# Mutating a minibinder against a prophage antirepressor

Target, a prophage antirepressor: MDSNLQLFVFEGNEVRTLKFDDEPYFVGKDVAEILGYKNTRDALAKHVDAEDKISEIAKASQVSQNATGYQNIDLISESGVYALIFGSKMPNAKKFKHWVTSEVLPAI

Starting binder: MPEREFTPEQRAALRRIAEKVKKKIFMLRAMGFSDEEARRELRSYLRRAARIAGLEAHLEELFRALEELYRELQ

Predicted structure:
């Protein structure tokens, strides 16, 4: 699990990624922040279907350096990323979509 | 979907999945994905949804239903 964790950078912003069950996943908070959502938890709840979230994996992976316990971090699927892009009003959303599909997905 | 092969819980899940698939078809087309790209993503979603719903044994039927729905919603 942890050996598949990769860090990608979009225009100076970090996006944590990993492969689970042979599928690419993204830290939802990282994606939502890049896409300009003010409340990232609300954005994930509103736009990302339950089938595209894996909170249990994030807890098991310990992706946070926080020593007080698990962070409530949603890992989201490729489809979850597209749902956030579709709901975003940021002018960079189309550029971000292209970056995910041409740079990130091939490298995972 | 053959209703006689599913429990009431599974049938409810199938209805929810179908509604989500319809919304995703619209979204992917609006975002400019080709039909090939959109179908691939929808199949990936459907595999995840089927696993959660306990319907993995029916994936091939679900993929055929997806293809029919995709064509219907042009």
């Amino acid at each position: 699990m942890d050996s598949n964790l990769q860090l990608f950078v979009f225009e100076g912003n970090e996006v944590r990624t990993l492969k689970f069950d042979d599928e690419p996943y993204f830290v939802g908070k990282d994606v939502a922040e890049i896409l300009g959502y003010k409340n990232t938890r609300d954005a994930l709840a509103k736009h990302v279907d339950a089938e595209d979230k894996i909170s249990e994996i994030a807890k098991a992976s310990q992706v946070s350096q926080n020593a007080t316990g698990y962070q409530n971090i949603d890992l989201i699927s490729e489809s979850g990323v597209y749902a956030l892009i579709f709901g975003s009003k940021m002018p960079n959303a189309k550029k971000f979509k292209h970056w995910v599909t041409s740079e990130v997905l091939p490298a995972i | 979907m053959p209703e006689r092969e599913f429990t009431p819980e599974q049938r409810a899940a199938l209805r929810r999945i179908a509604e989500k698939v319809k919304k995703k078809i619209f979204m992917l087309r609006a975002m400019g994905f080709s039909d090939e790209e959109a179908r691939r993503e929808l199949r990936s979603y459907l595999r995840r949804a089927a696993r959660i719903a306990g319907l993995e044994a029916h994936l091939e039927e679900l993929f055929r239903a997806l293809e029919e729905l995709y064509r219907e919603l042009q």

Every structure and every change in binding described here is a computed prediction rather than a measurement.

## Trial 1: glutamate 41 to threonine

Problem: What would you expect from changing the binder's glutamate 41 to threonine?

Solution: Expect much weaker predicted binding than for the reference, meaning the best design so far, here the starting binder. Glu41, on helix 2, packs against the target's Glu78, Ser79 and Tyr82 and hydrogen-bonds to the Ser79 backbone, despite sharing Glu78's charge. With threonine the binder sits differently, only grazing Glu78, Tyr82, Thr101 and Leu105. The short, branched side chain probably cannot reach Ser79. The reference stays.

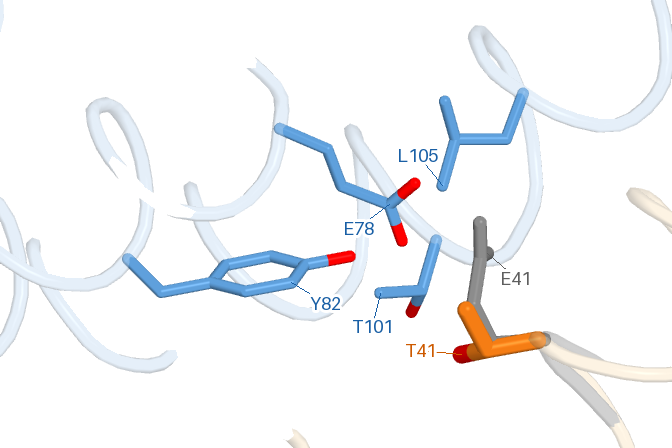
Glutamate 41 (gray) to threonine (orange) beside target Glu78, Tyr82, Thr101 and Leu105 (blue), with the old binder laid onto the new pose. Throughout, dashed lines are the polar contacts of just the one model drawn; only those that persist from model to model count as bonds in the text.

## Trial 2: methionine 31 to serine

Problem: Does changing the binder's methionine 31 to serine sacrifice predicted binding strength?

Solution: Yes, a great deal. Met31, on helix 1, lies against the target's hydrophobic Tyr82, Ile85 and Phe86. With serine, no reliable binding arrangement emerges. A small polar group presumably leaves that greasy surface uncovered.

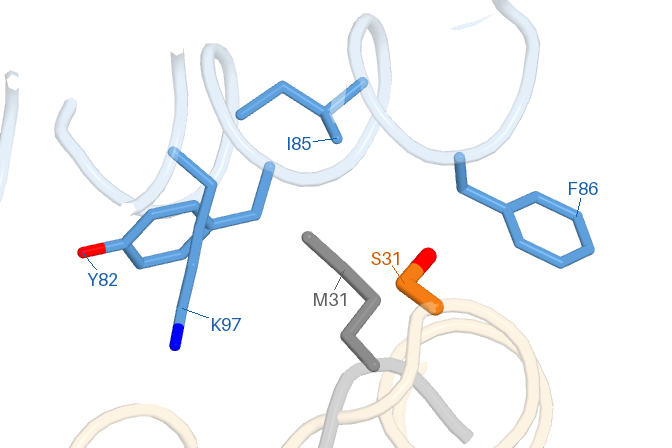
Methionine 31 to serine, with target Tyr82, Ile85, Phe86 and Lys97.

## Trial 3: arginine 48 to phenylalanine

Problem: Is the binder predicted to hold on more tightly with arginine 48 changed to phenylalanine?

Solution: Seemingly not; its modelled grip loosens sharply. Arg48, on helix 2, forms a salt bridge with the target's Asp52 and hydrogen-bonds to Ser77 and the Glu51 backbone. The variant cannot be placed with confidence, likely because an uncharged ring offers this acidic patch no polar partner.

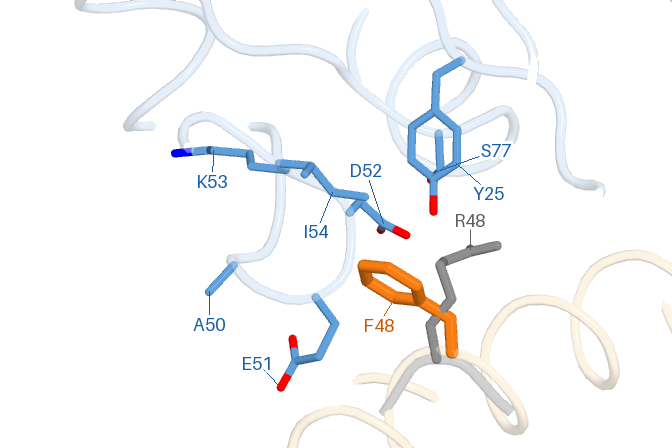
Arginine 48 to phenylalanine, laid onto the earlier pose near target Glu51, Asp52 and Ser77.

## Trial 4: glutamate 41 to asparagine

Problem: Is changing the binder's glutamate 41 to asparagine an upgrade over the reference for predicted binding?

Solution: Yes, it is a predicted upgrade. Asn41 still packs against the target's Ser79 and Tyr82, though it gives up the Glu78 contact and the hydrogen bond to Ser79. Elsewhere, the binder's Met31 gains a backbone hydrogen bond to target Lys97, while its Ala49 leaves target Glu51. Asparagine probably helps by removing the repulsion from Glu78 while still fitting the site, which threonine fails to do. This variant becomes the reference.

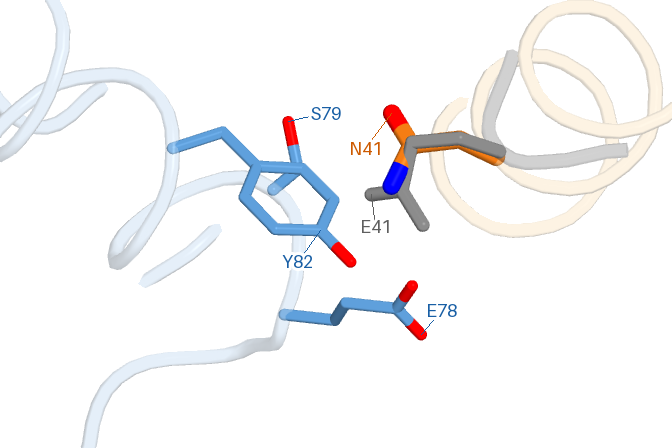
Glutamate 41 to asparagine, with target Glu78, Ser79 and Tyr82.

## Trial 5: methionine 31 to glutamate

Problem: What would you expect from changing the binder's methionine 31 to glutamate?

Solution: Expect weaker predicted binding. Glu31 keeps the target's Phe86 and the backbone hydrogen bond to Lys97, but loses Tyr82 and Ile85. The binder's Ala30 also leaves Phe86, although its Ala49 regains target Glu51. Together with serine, this suggests the site needs a side chain that is both long and nonpolar.

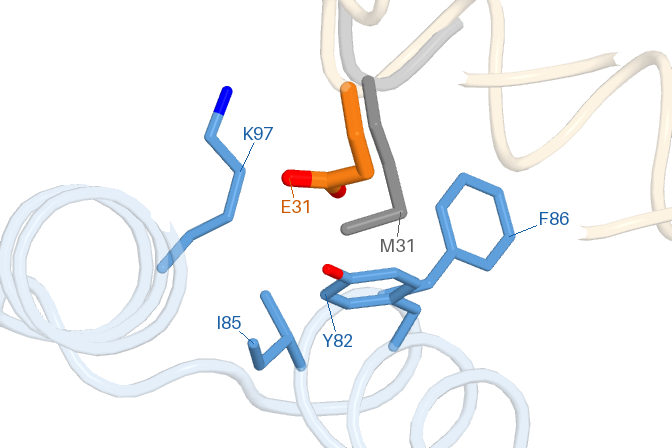
Methionine 31 to glutamate, with target Tyr82, Ile85, Phe86 and Lys97.

## Trial 6: lysine 20 to tyrosine

Problem: Does changing the binder's lysine 20 to tyrosine sacrifice predicted binding strength?

Solution: Yes, heavily. Lys20, on helix 1, rests against the target's Asp49 and Glu51 and forms a salt bridge with the latter. Tyrosine leaves the docking uncertain, plausibly because its hydroxyl cannot replace a positive charge between acidic residues.

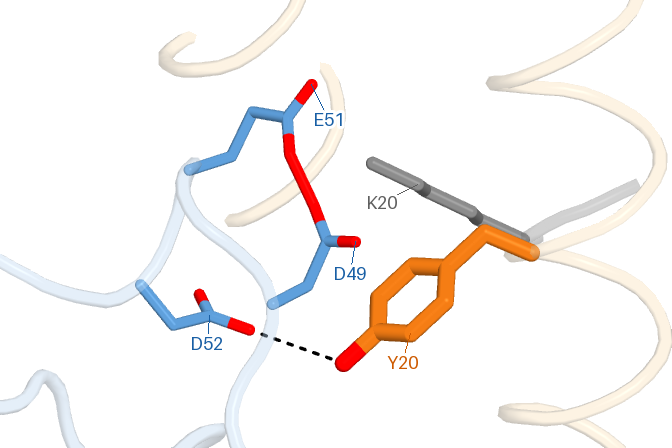
Lysine 20 to tyrosine, with target Asp49, Glu51 and Asp52.

## Trial 7: isoleucine 52 to proline

Problem: Is the binder predicted to hold on more tightly with isoleucine 52 changed to proline?

Solution: Apparently not; the predicted hold is far looser. Ile52, on helix 2, packs against the target's Glu51, whereas Pro52 makes no lasting contact. The binder's Ala30 and Asn41 also lose target Phe86 and Ser79, respectively. Proline lacks the backbone NH that a helix relies on, so distortion may explain these distant losses.

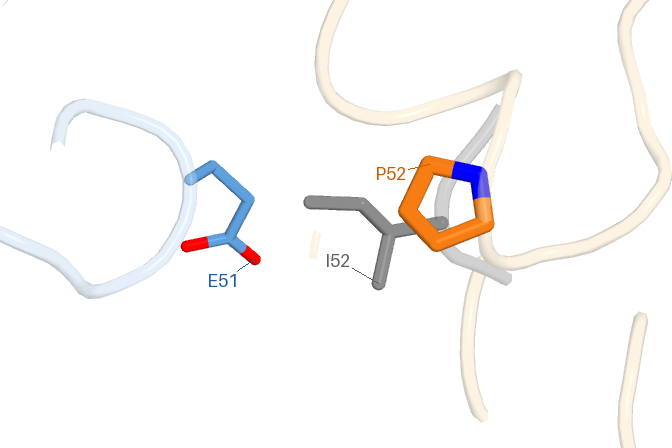
Isoleucine 52 to proline, with target Glu51.

## Trial 8: leucine 28 to isoleucine

Problem: Is changing the binder's leucine 28 to isoleucine an upgrade for predicted binding?

Solution: No, it is a large predicted downgrade. Leu28, on helix 1, only brushes the target's Tyr82, and Ile28 has no consistent contact. So small a difference does not explain the drop. Branching next to the backbone may disturb the binder's own packing.

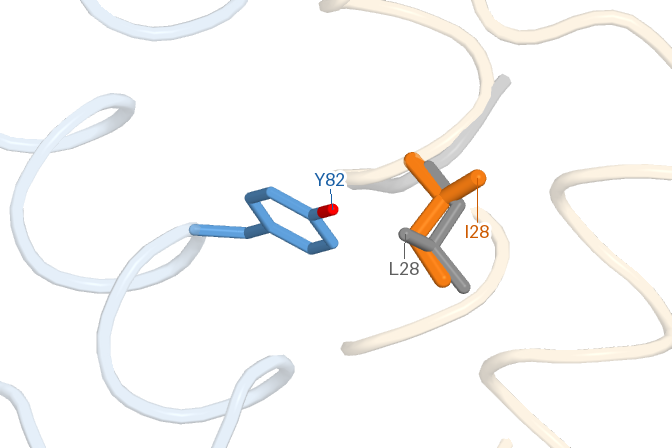
Leucine 28 to isoleucine, with target Tyr82.

## Trial 9: methionine 27 to phenylalanine

Problem: What would you expect from changing the binder's methionine 27 to phenylalanine?

Solution: Expect far weaker computed binding. Met27, on helix 1, packs against the target's Tyr82, Ala83 and Phe86, and so does Phe27. The binder even adds contacts, from Leu28 to target Tyr82 and from Ala49 to target Glu51. The contacts therefore leave the loss unexplained; perhaps a rigid ring fits poorly where a flexible chain can adapt.

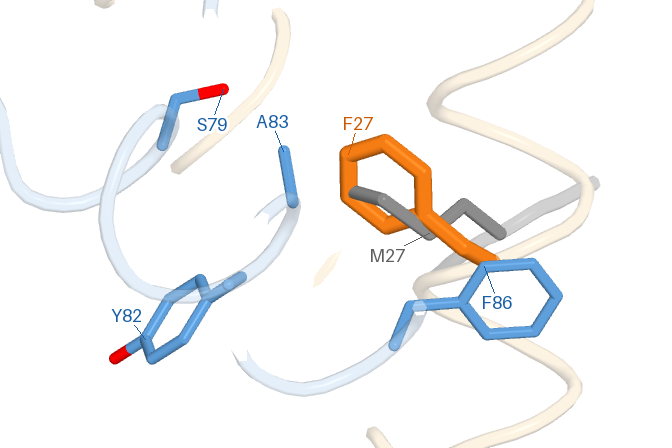
Methionine 27 to phenylalanine, with target Ser79, Tyr82, Ala83 and Phe86.

## Trial 10: asparagine 41 to tyrosine

Problem: Does changing the binder's asparagine 41 to tyrosine sacrifice predicted binding strength?

Solution: Yes, a large amount. Tyr41 packs against and hydrogen-bonds to the target's Glu78 and Tyr82, but loses the Ser79 contact that asparagine makes. The ring may be too bulky to settle there, and the new hydrogen bonds evidently do not compensate.

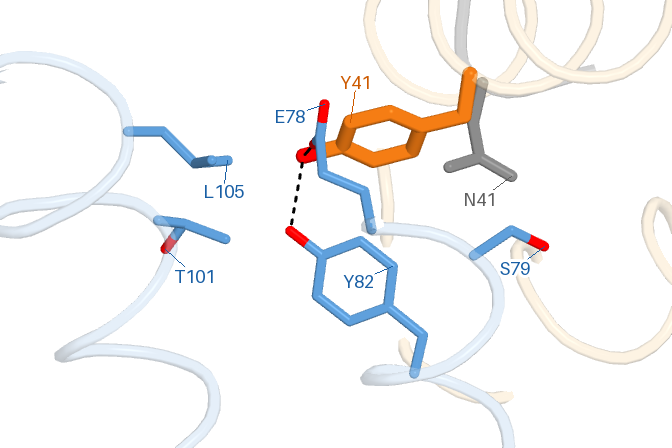
Asparagine 41 to tyrosine, with target Glu78, Ser79, Tyr82, Thr101 and Leu105.

## Trial 11: phenylalanine 33 to leucine

Problem: Is the binder predicted to hold on more tightly with phenylalanine 33 changed to leucine?

Solution: Seemingly not; the modelled grip loosens. Phe33, in the loop between the helices, spans the target's Tyr82, Lys97 and Thr101. Leu33 reaches only Tyr82. The binder's Leu28 gains Tyr82, but its Ala30 loses target Phe86. Leucine is hydrophobic, yet probably too small to cover this surface.

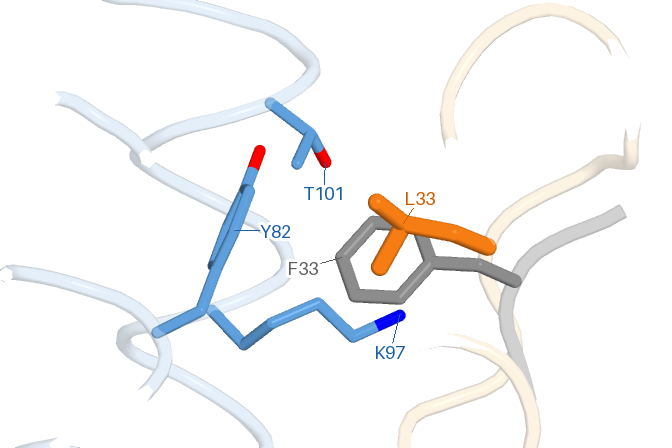
Phenylalanine 33 to leucine, with target Tyr82, Lys97 and Thr101.

## Trial 12: phenylalanine 33 to glutamine

Problem: Is changing the binder's phenylalanine 33 to glutamine an upgrade for predicted binding?

Solution: No, the prediction is a steep downgrade. Gln33 trades all of the ring's packing for a hydrogen bond to the target's Tyr82. Since leucine costs less, nonpolar coverage appears to be what this site rewards.

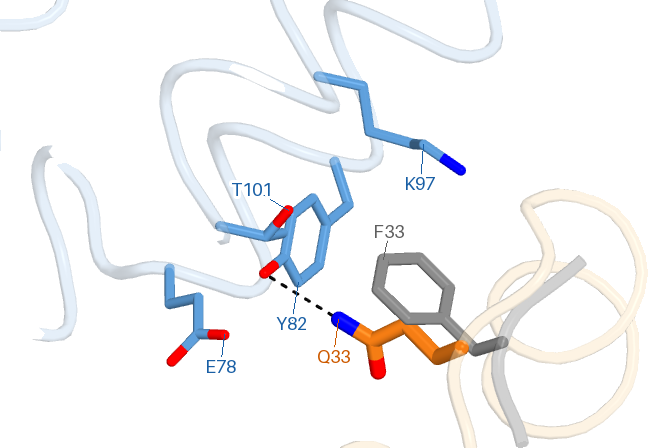
Phenylalanine 33 to glutamine, with target Glu78, Tyr82, Lys97 and Thr101.

## Trial 13: methionine 27 to isoleucine

Problem: What would you expect from changing the binder's methionine 27 to isoleucine?

Solution: Expect binding to weaken in the prediction. Ile27 keeps the target's Phe86 but loses Tyr82 and Ala83, and the binder's Met31 loses its backbone hydrogen bond to target Lys97. With phenylalanine also faring badly, hydrophobicity alone seems insufficient; methionine's slender, flexible reach probably matters.

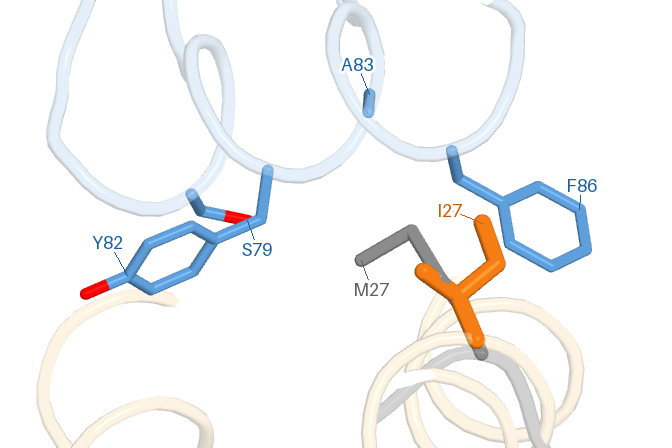
Methionine 27 to isoleucine, with target Ser79, Tyr82, Ala83 and Phe86.

## Trial 14: asparagine 41 to phenylalanine

Problem: Does changing the binder's asparagine 41 to phenylalanine sacrifice predicted binding strength?

Solution: Yes, severely. Phe41 packs against the target's Glu78 and Tyr82 instead of Ser79 and Tyr82, while the binder's Ala49 regains target Glu51. Threonine, tyrosine and phenylalanine all miss Ser79 and all fare poorly, suggesting that a snug fit there matters as well as charge.

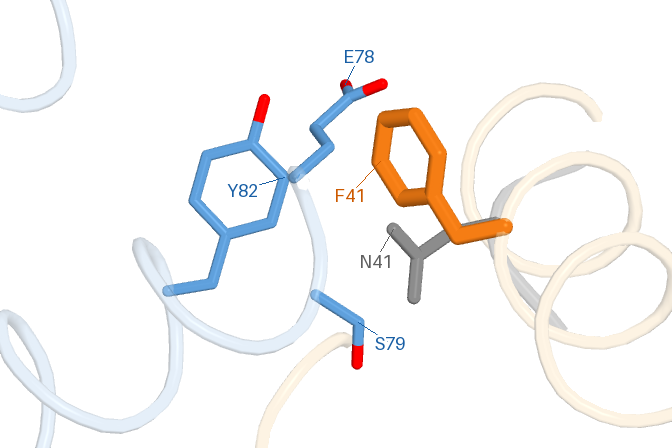
Asparagine 41 to phenylalanine, with target Glu78, Ser79 and Tyr82.

## Trial 15: lysine 20 to isoleucine

Problem: Is the binder predicted to hold on more tightly with lysine 20 changed to isoleucine?

Solution: Apparently not; its computed grip is much looser. Isoleucine cannot make lysine's salt bridge to the target's Glu51, and no dependable placement appears. Aromatic and aliphatic replacements behave alike, which points to the lost charge.

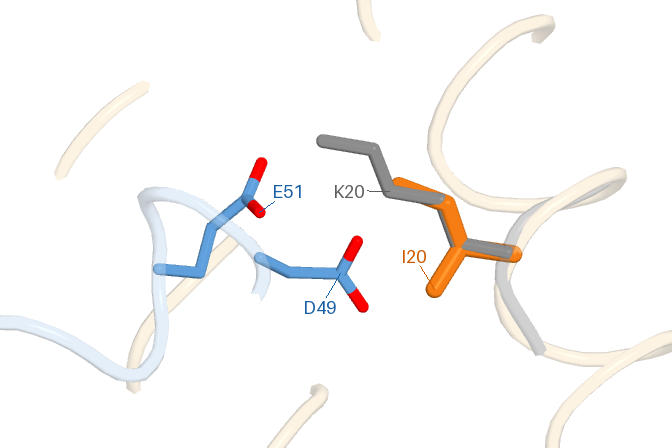
Lysine 20 to isoleucine, laid onto the earlier pose beside target Asp49 and Glu51.

## Trial 16: arginine 48 to lysine

Problem: Is changing the binder's arginine 48 to lysine an upgrade for predicted binding?

Solution: No, it is a predicted sideways move. Lys48 gives up arginine's bonds to the target's Glu51, Asp52 and Ser77, and forms a salt bridge with Glu23 instead. The binder's Tyr45 gains a hydrogen bond to target Glu51. Set against phenylalanine, this suggests that positive charge matters more than the exact partner. The reference keeps arginine.

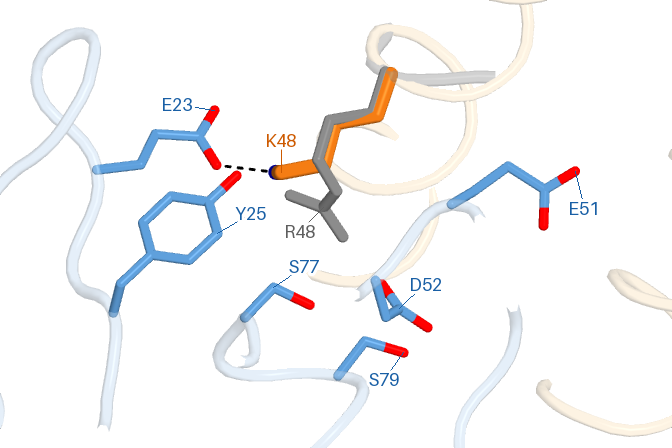
Arginine 48 to lysine, with target Glu23, Tyr25, Glu51, Asp52, Ser77 and Ser79.

## Trial 17: glycine 32 to glutamate

Problem: What would you expect from changing the binder's glycine 32 to glutamate?

Solution: Expect a large fall in predicted binding. Gly32, in the loop, makes only glancing contact with the target's Lys97, yet the variant finds no convincing position on the target. Glycine allows backbone angles that other residues resist, so it may shape the turn that positions the binder's Met31 and Phe33.

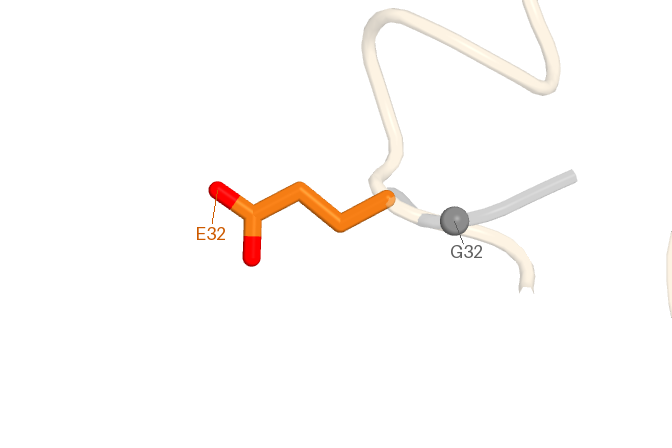
Glycine 32 to glutamate, with no target residue close enough to draw.

## Trial 18: lysine 22 to glutamate

Problem: Does changing the binder's lysine 22 to glutamate sacrifice predicted binding strength?

Solution: No, predicted strength improves. Neither side chain at this helix 1 position touches the target consistently, so contacts do not explain the gain. Glutamate might steady the helix by easing repulsion among the binder's neighboring lysines. This variant becomes the reference.

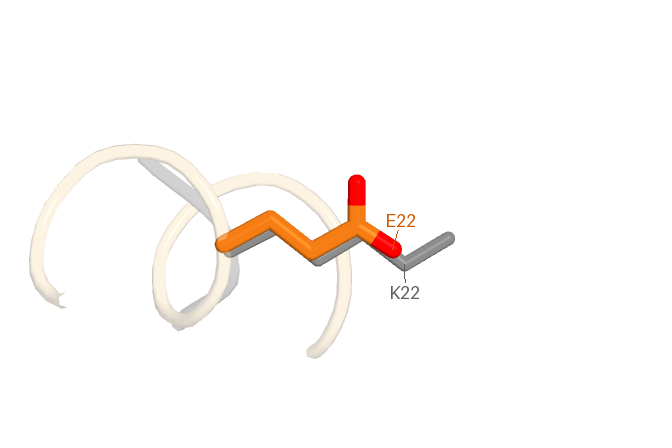
Lysine 22 to glutamate, with no target residue close enough to draw.

## The resulting design

The best design carries glutamate 41 to asparagine and lysine 22 to glutamate. It is predicted to bind far better than the starting binder, with a confidently modelled interface.

Final binder: MPEREFTPEQRAALRRIAEKVEKKIFMLRAMGFSDEEARRNLRSYLRRAARIAGLEAHLEELFRALEELYRELQ

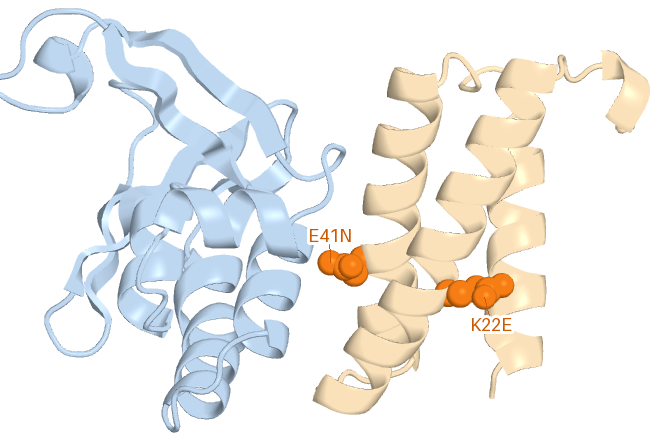
The final complex, with the target pale blue, the binder pale orange and the mutated side chains as orange spheres.

## What this target wants from a binder

The predictions favor nonpolar coverage of the target's Tyr82, Ala83, Ile85 and Phe86. Flexible methionines at binder positions 27 and 31 provide it, with Phe26 and Ala30 also resting on Phe86. The ring of Phe33 extends the coverage to target Lys97 and Thr101.

Opposite the target's acidic Asp49, Glu51 and Asp52, they favor positive charge: lysine at binder position 20, and arginine or lysine at 48. The binder's Lys24 adds salt bridges there, though it is never varied, and its Tyr45, Ala49 and Ile52 pack around Glu51. At position 41, compact, neutral asparagine suits the target's Ser79 and Tyr82 best. Behind the interface, the predictions prefer the binder's Glu22, Leu28 and Gly32.

They disfavor polar side chains at 31 or 33, uncharged ones at 20 or 48, rings or early branching at 27 or 41, and proline at 52.